# Substitutions in a minibinder against a DUF427 protein

The target was a bacterial DUF427 domain-containing protein.

Target sequence: MREPGPSHPITITPHPTPVRVRLGGRIVAETRRALKLCEAGYDPVLYLPREDVAADALGPNPKRTFCPYKGEAFYFDLTAGSATREAAAWSYENPFPAVARIRGHVAFYPDRVDAIEA

Starting minibinder sequence: GLDLALFMSDDMDEEEQRRAMEFFGRILLRRVKRFFRRLRRRGNPEIARQAKFAIKKVKRLRRKARNSREDPEDVYDEMEDVREEFEELVEHNQ

This is the structural model for those sequences.
């Protein structure tokens, strides 16, 4: 486990405007309670509460990845209408303490959805 | 795996140590870049971002290695830290 710091900063702040994720002509997630994670100067990632993601849009995926700063990421397929996108969403189910706030939240790959409106 | 200690010897002066660390950094950078491209092609953007940041760290440390104002021991420790981070990424993200 690595701690965020000056060489690898991580911040988590509330995202104050509505966020919508679209796939296959459908809104698959919509929330006013997204968290904005900024990591090491890269583009922010929006983490949406799991309860604000359409449950029938998330399918299980066995893919796992590991971030030394955030922990193990779990992946989901997204399905909406006839569109299916493999491993298009991820969640840190047991995030490391420094990023504990993203527990229970889901993030989306912009290239694997039709739009993320924020 | 890569071992920075194999690029160093007890009889090196400070300038030789700096050059060895910069050279090691070049080899490490090549491996991190290859890993990043593989992750990007395979659609692993979350981990590809981590590898891309590791590239930035190695580039900075190569510049530090050539800077006479930087303590060589500090650069060595930072290079080992980035190497270890990269090995964790590779080990856990096949």
């Amino acid at each position: 486990m690595r701690e965020p710091g000056p060489s690898h900063p991580i911040t988590i702040t509330p995202h104050p405007t509505p966020v919508r994720v679209r796939l296959g002509g459908r809104i698959v997630a919509e929330t006013r309670r997204a968290l904005k994670l900024c990591e090491a100067g890269y583009d922010p990632v929006l983490y949406l509460p799991r309860e604000d993601v359409a449950a029938d849009a998330l399918g299980p995926n066995p893919k796992r990845t590991f971030c030394p700063y955030k922990g193990e990421a779990f992946y989901f397929d997204l399905t909406a209408g006839s569109a299916t996108r493999e491993a298009a969403a991820w969640s840190y189910e047991n995030p490391f303490p420094a990023v504990a706030r993203i527990r229970g939240h889901v993030a989306f790959y912009p290239d694997r959805v039709d739009a993320i409106e924020a | 795996g890569l071992d920075l200690a194999l690029f160093m010897s007890d009889d090196m002066d400070e300038e030789e140590q700096r050059r060895a660390m910069e050279f090691f950094g070049r080899i490490l950078l090549r491996r991190v870049k290859r890993f990043f491209r593989r992750l990007r092609r395979r659609g692993n953007p979350e981990i590809a971002r981590q590898a891309k940041f590791a590239i930035k760290k190695v580039k900075r440390l190569r510049r530090k290695a050539r800077n006479s104002r930087e303590d060589p021991e500090d650069v060595y420790d930072e290079m080992e830290d980035v190497r270890e981070e990269f090995e964790e990424l590779v080990e856990h993200n096949q």

Every structure and binding outcome described here was computed rather than measured.

## The binder's loops and second helix

The first variant carried M8L, in a binder loop where Met8 made no steady contact with the target. For this variant, predicted binding deteriorated, and the starting design remained the current lead. The complex could not be modelled with confidence, so contacts offered no explanation.

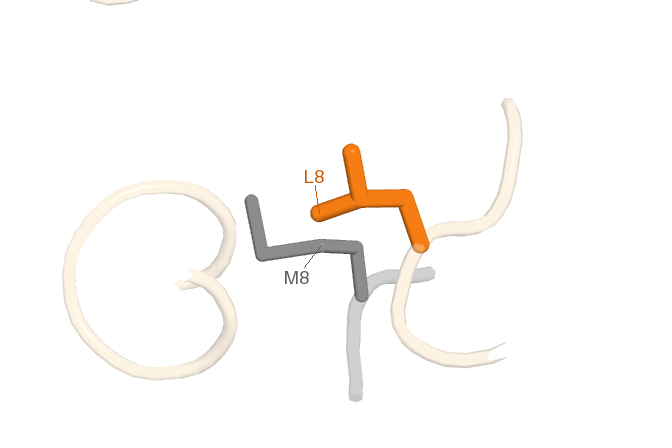
M8L, with the old side chain in gray and the new one in orange; target residues are blue in close-ups, but none is near enough to be drawn here. Each close-up shows one of several predicted models, with close polar atoms joined by dashes; only those that persist from model to model count as bonds in the text.

P45Y changed the start of the binder's second helix, where Pro45 rested against target Tyr109. With P45Y, the modelled complex seemed more tightly bound, and this became the current lead. The new tyrosine lay against both Tyr109 and Arg112 of the target, while binder Asn93 lost contact with target Thr65. A broad aromatic ring may have covered this patch better than proline did.

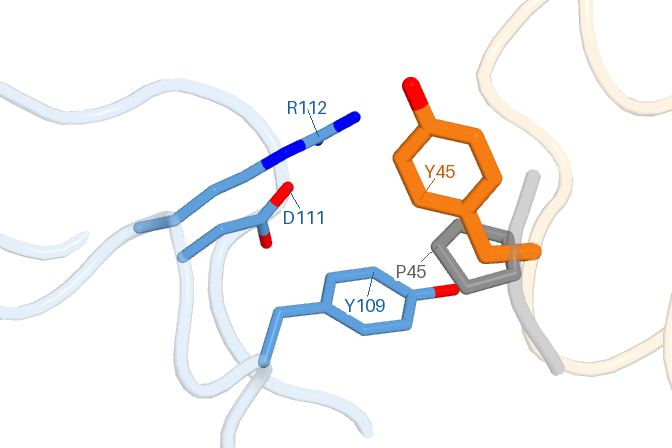
P45Y beside target Tyr109, Asp111 and Arg112.

Farther along that helix, Q50N shortened a glutamine that hydrogen-bonded to target Glu39 and touched target Cys67. After Q50N, the binder showed a predicted gain in affinity over the current lead, and the substitution was carried forward. Binder Asn50 only grazed the surrounding target residues, and the hydrogen bond was gone. The shorter amide may have fitted more easily, but the contacts alone did not explain the gain.

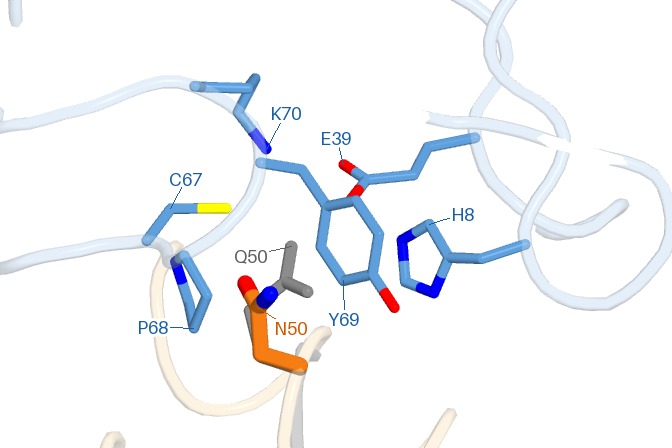
Q50N among target His8, Glu39, Cys67, Pro68, Tyr69 and Lys70.

E14D and N44D came together. Binder Glu14, in the first helix, had no steady target contact, while binder Asn44, in the loop before the second helix, touched and hydrogen-bonded to target Lys63. The double mutant was predicted to bind more avidly than the current lead, and both substitutions were kept. Binder Asp44 formed a salt bridge with that lysine, and binder Asp14 still had no steady partner. The new charge pair was the likelier cause, although neither substitution was tested alone.

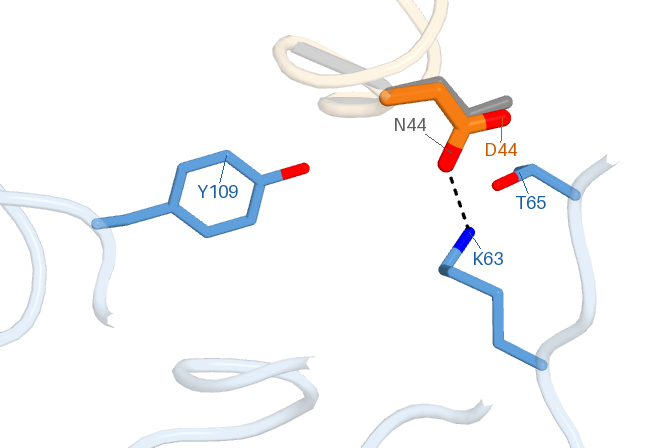
N44D near target Lys63, Thr65 and Tyr109.

The next variant combined I47A and N50I in the second helix. Binder Ile47 sat against target Thr65, Phe66 and Cys67, whereas binder Asn50 made only glancing contacts. With both in place, binding was expected to decrease sharply, and the pair was dropped. The alanine reached only target Thr65, and the new isoleucine touched target Cys67. Lost hydrophobic packing at position 47, a branched nonpolar residue at position 50, or both could have been responsible.

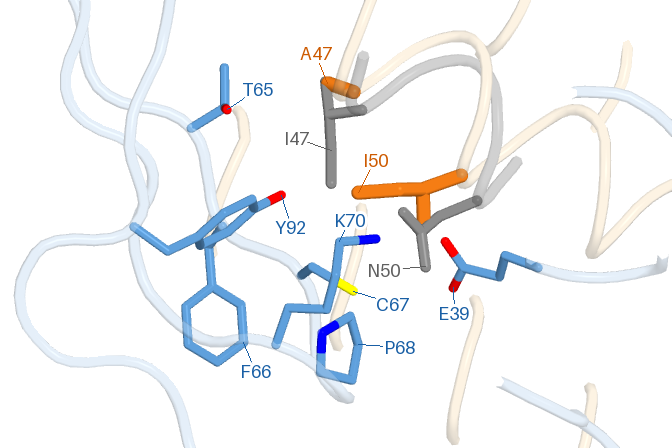
I47A and N50I with target Glu39, Thr65, Phe66, Cys67, Pro68, Lys70 and Tyr92.

## Around target Tyr69 and Lys63

E85W lay in the binder's third helix, where Glu85 touched target Arg2 and Tyr69 and hydrogen-bonded to the tyrosine. According to the prediction, this variant bound far worse than the current lead and was set aside. The tryptophan pressed against target Arg2, Pro68 and Tyr69 but made no such bond. Binder Lys57 also lost its hydrogen bonds to target His8 and Tyr69, suggesting that the bulky ring had disrupted a polar network that extra packing could not replace.

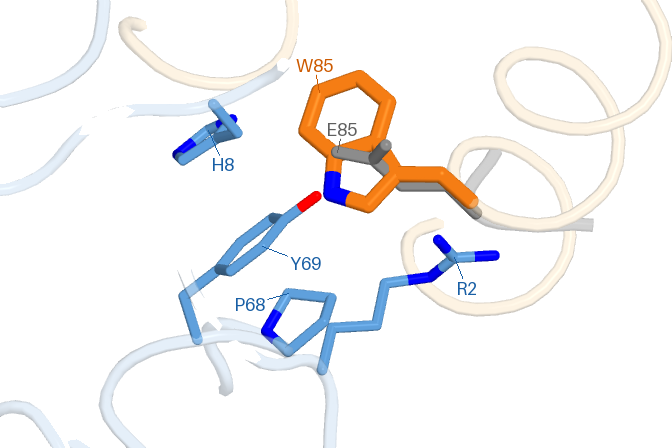
E85W with target Arg2, His8, Pro68 and Tyr69.

D44H was paired with R49K. Binder Asp44 held the salt bridge to target Lys63, and binder Arg49, in the second helix, hydrogen-bonded to the backbone of target Asp43. For this variant, computed binding deteriorated greatly, and neither change was kept. The histidine touched target Lys63 and Thr65 without a salt bridge, and the new lysine contacted target Tyr42 instead of Asp43. Binder Glu46 also came close to the similarly charged target Glu39. Poorer charge matching was a plausible cause, though the two substitutions could not be separated.

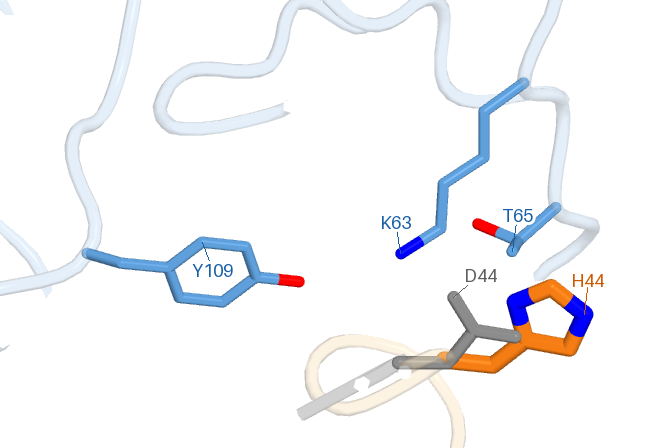
D44H near target Lys63, Thr65 and Tyr109.

E85V put a small, branched side chain in place of the binder glutamate that met target Arg2 and Tyr69. With E85V, the modelled complex seemed more loosely bound, so the glutamate stayed. The valine touched only target Arg2. Binder Lys57 again let go of target His8 and Tyr69, this time bonding to the backbone of target Ser7. Since both a large and a small hydrophobic residue had this effect, the glutamate probably helped to position the lysine.

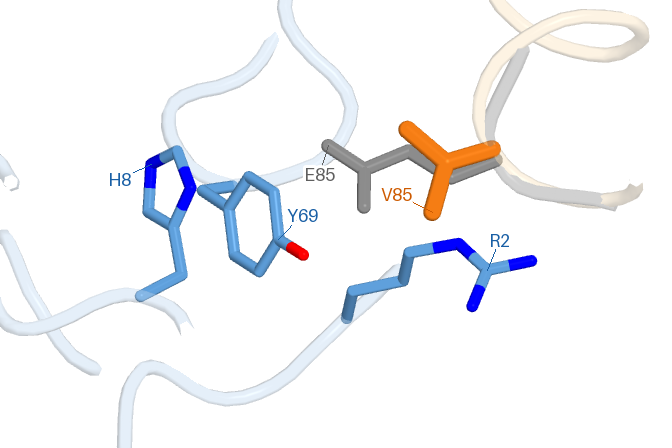
E85V with target Arg2, His8 and Tyr69.

K57L changed that second-helix lysine itself, which lay against target His8 and hydrogen-bonded to it and to target Tyr69. After K57L, the binder showed a large predicted loss in affinity, and the current lead stood. The leucine found no steady target contact, and binder Glu88 lost its packing against target Phe66. This site seemed to need the reach of lysine and its hydrogen-bonding tip, both of which leucine lacks.

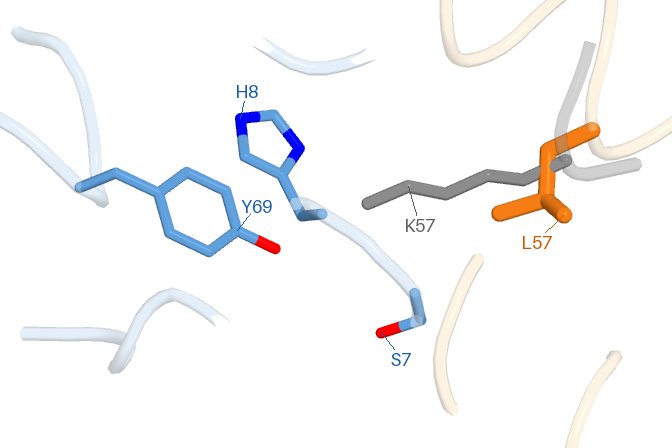
K57L beside target Ser7, His8 and Tyr69.

## Target Lys63, Lys70 and the nearby aromatic residues

D44S and E46D altered the junction between the binder's loop and second helix. Binder Asp44 paired with target Lys63. Binder Glu46 formed a salt bridge with target Lys70, nestled among target Trp90, Tyr92 and Tyr109, hydrogen-bonded to Tyr92 and made a backbone hydrogen bond with Tyr109. The double mutant was predicted to bind far less avidly than the current lead and was discarded. Both new residues merely brushed the target, and binder Gly43 traded its backbone hydrogen bond with target Arg112 for one with target Lys63. Serine lacks a charge and aspartate has less reach than glutamate, so either lost salt bridge could have mattered.

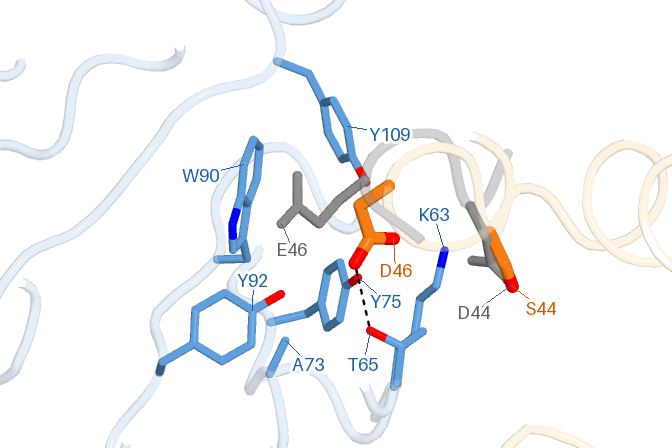
D44S and E46D with target residues including Lys63, Thr65, Tyr75, Trp90, Tyr92 and Tyr109.

D44E kept the charge of the binder aspartate that paired with target Lys63 but lengthened it by a methylene group. Once this change was made, binding was expected to decrease relative to the current lead, and the aspartate was retained. The glutamate only skimmed target Lys63, Thr65 and Tyr109. Negative charge alone was apparently insufficient, and the shorter side chain may have placed it more reliably.

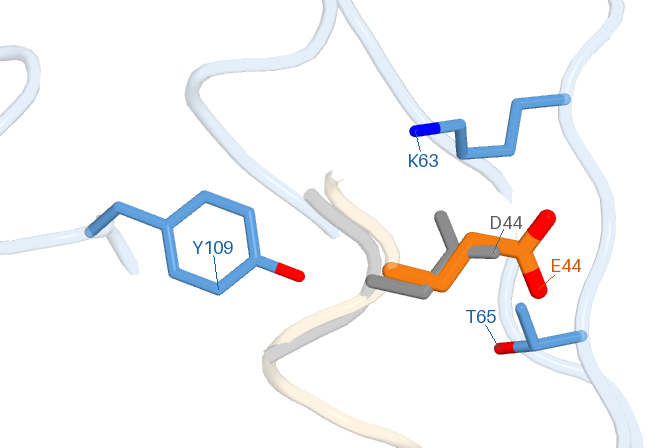
D44E near target Lys63, Thr65 and Tyr109.

## The binder's tail and helices across the target face

N93T changed the binder's C-terminal loop, where Asn93 hydrogen-bonded to the backbone of target Phe66. According to the prediction, the variant bound far worse than the current lead, and it was not kept. No reliable bound arrangement emerged. Threonine's hydroxyl may have been unable to reach as the amide did, but that remained a guess.

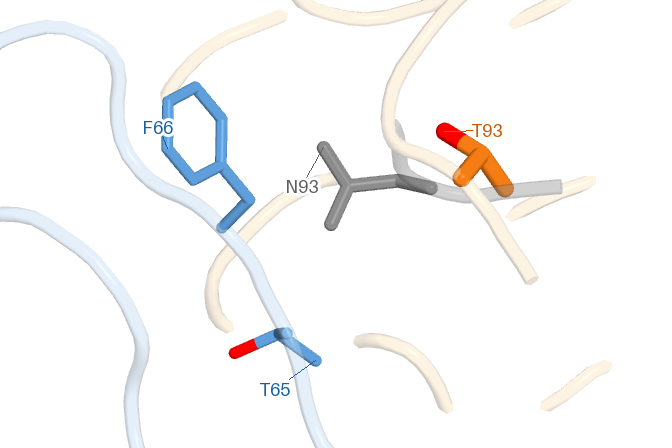
N93T beside target Thr65 and Phe66.

N93M replaced the same asparagine, the partner of the target's Phe66 backbone, with a longer, nonpolar side chain. For the N93M variant, predicted binding deteriorated severely, and the asparagine stayed. Again the binder could not be placed with confidence. Taken together, the threonine and methionine results suggested that this position depended on the amide's particular hydrogen-bonding geometry.

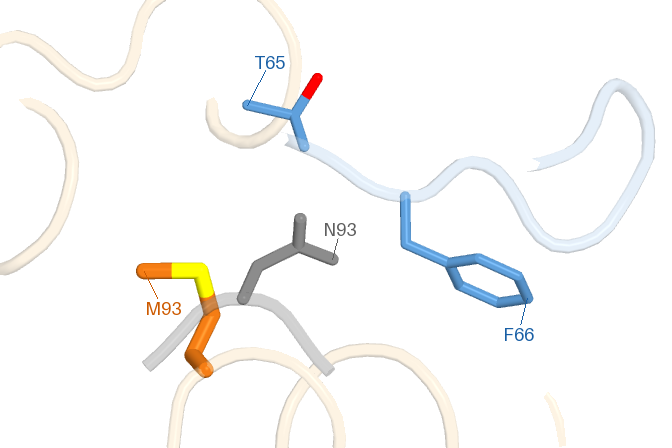
N93M beside target Thr65 and Phe66.

E46D and F53R both fell in the second helix. Binder Glu46 engaged target Lys70 and the nearby aromatic residues, while binder Phe53 lay across target His8, Glu39, Ala40 and Tyr42. With this pair, the predicted complex seemed much more loosely bound, and the current lead was unchanged. The model was too uncertain to assign new contacts. Shortening the acid or swapping a packed ring for a flexible, charged chain could each have contributed.

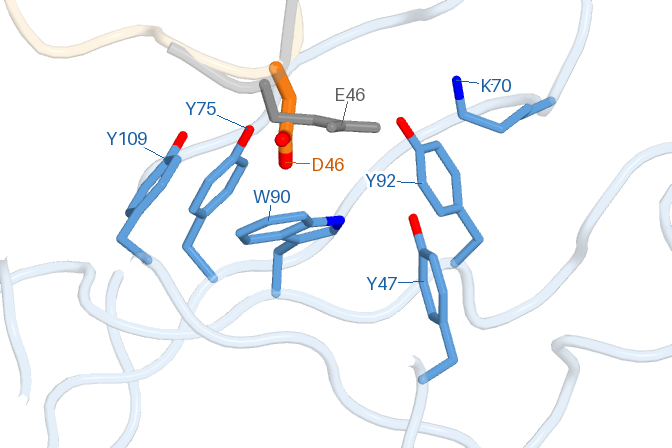
E46D, laid onto the earlier design's pose, with target Tyr47, Lys70, Tyr75, Trp90, Tyr92 and Tyr109.

In the third helix, L89I exchanged the binder leucine resting on target Pro68 for its isomer. After L89I, predicted affinity was about level with the current lead, which kept its leucine. The isoleucine touched the same proline, and binder Arg49 picked up contacts with target Tyr42 to no evident benefit. Either aliphatic shape seemed able to cover the proline ring.

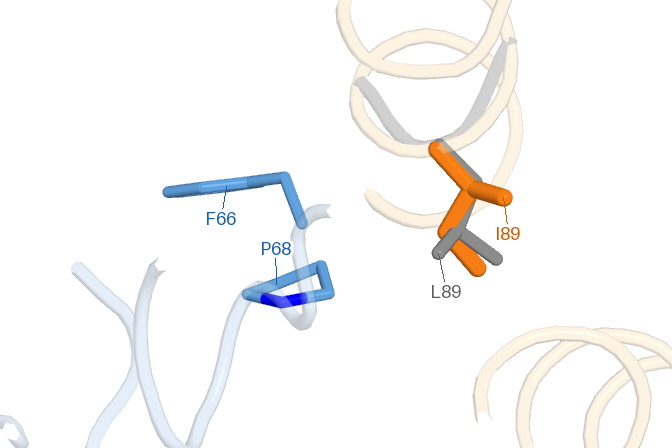
L89I next to target Phe66 and Pro68.

## Where the binder's loop meets its second helix

D44E and E46L together changed the binder acids that paired with target Lys63 and Lys70, respectively. This mutant was expected to bind much less avidly than the current lead and was dropped. Here binder Glu44 did form a salt bridge with target Lys63. Binder Leu46 kept contact with target Trp90 and the backbone bond with target Tyr109, but lost the links to target Lys70 and Tyr92. Farther away, the salt bridge from binder Glu88 to target Arg2 disappeared. The missing carboxylate at position 46 probably mattered, although D44E had also been unfavorable alone.

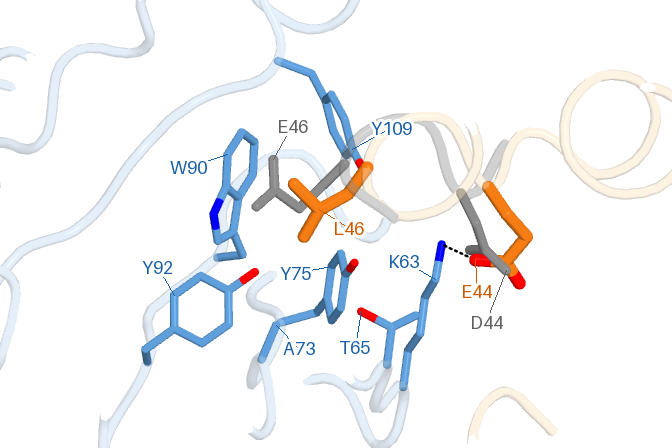
D44E and E46L with target residues including Lys63, Thr65, Tyr75, Trp90, Tyr92 and Tyr109.

E46M changed only binder Glu46, with its salt bridge to target Lys70 and hydrogen bond to target Tyr92. With methionine there, binding was expected to fall steeply, so the glutamate remained. The variant gave no dependable model of the complex. Methionine is long and flexible but uncharged, which suggested that this aromatic site needed the carboxylate as well as the carbon chain.

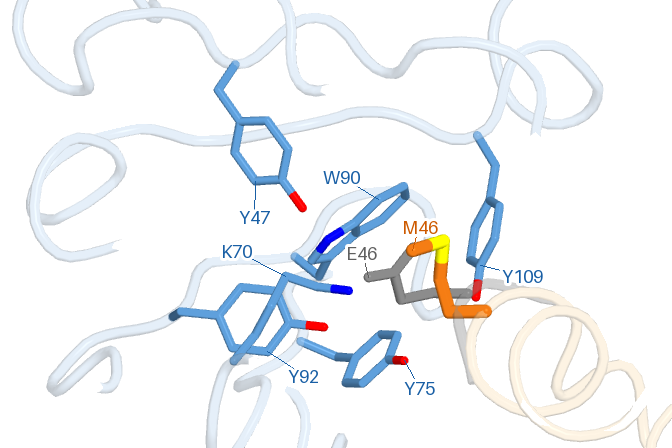
E46M among target Tyr47, Lys70, Tyr75, Trp90, Tyr92 and Tyr109.

D44Q put a longer, neutral amide in place of the binder aspartate paired with target Lys63. According to the prediction, it bound far worse than the current lead and was not carried forward. The glutamine still touched that lysine but could not form a salt bridge, and a new one between binder Glu84 and target Arg2 did not compensate. The similarly sized glutamate had cost less on its own, which pointed to a role for negative charge.

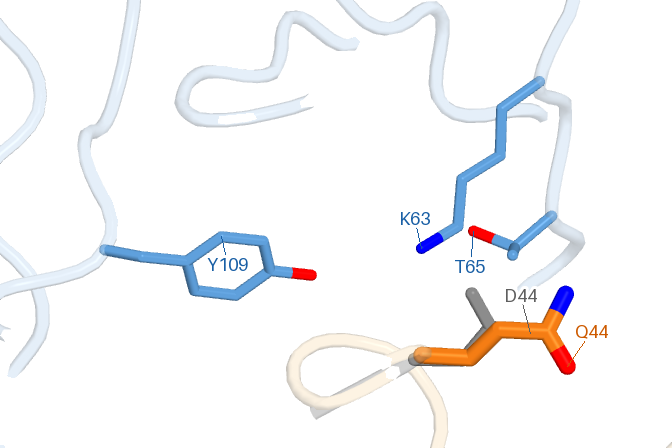
D44Q near target Lys63, Thr65 and Tyr109.

Y45A was combined with N93D. Binder Tyr45 lay against target Tyr109 and shared a backbone hydrogen bond with it, while binder Asn93 bonded to the backbone of target Phe66. For this variant, computed binding deteriorated greatly, and both substitutions were dropped. The binder's placement was too uncertain to read contacts from. Alanine removes the ring and aspartate removes the amide's hydrogen-bond donor, so either could have been costly.

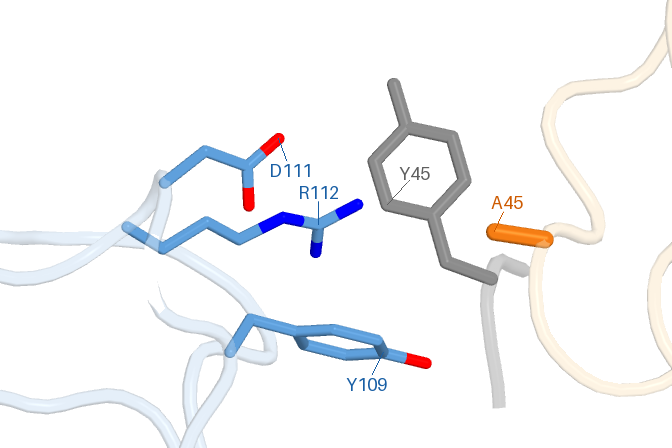
Y45A beside target Tyr109, Asp111 and Arg112.

## The interface as a whole

The best design carried E14D, N44D, P45Y and Q50N. It was predicted to bind far better than the starting design, and its interface was modelled with confidence.

Final sequence: GLDLALFMSDDMDDEEQRRAMEFFGRILLRRVKRFFRRLRRRGDYEIARNAKFAIKKVKRLRRKARNSREDPEDVYDEMEDVREEFEELVEHNQ

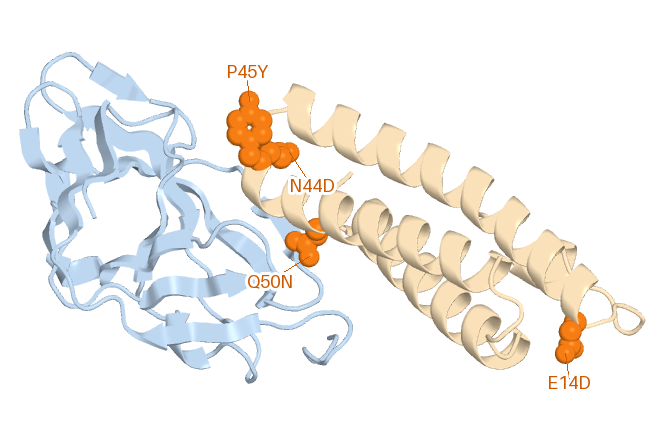
The whole final complex, with the target in pale blue, the binder in pale orange and the side chains that differ from the start as orange spheres.

The predictions favored acids of particular lengths around the start of the binder's second helix: a short Asp44 for target Lys63, and a longer Glu46 for target Lys70 and Tyr92. Between them, tyrosine was preferred to proline against target Tyr109, and at binder position 50 asparagine was preferred to glutamine. Binder Ile47 and Phe53 supplied hydrophobic packing, though neither was tested alone.

Elsewhere, the predictions favored binder Lys57 and Glu85 as a polar network around target His8 and Tyr69, leucine or isoleucine at binder position 89 over target Pro68, and binder Asn93 for the backbone of target Phe66. They argued against neutralizing or resizing the acids at binder positions 44 and 46, replacing the amide at 93, or trading the hydrogen-bonding side chains at 57 and 85 for hydrophobic ones.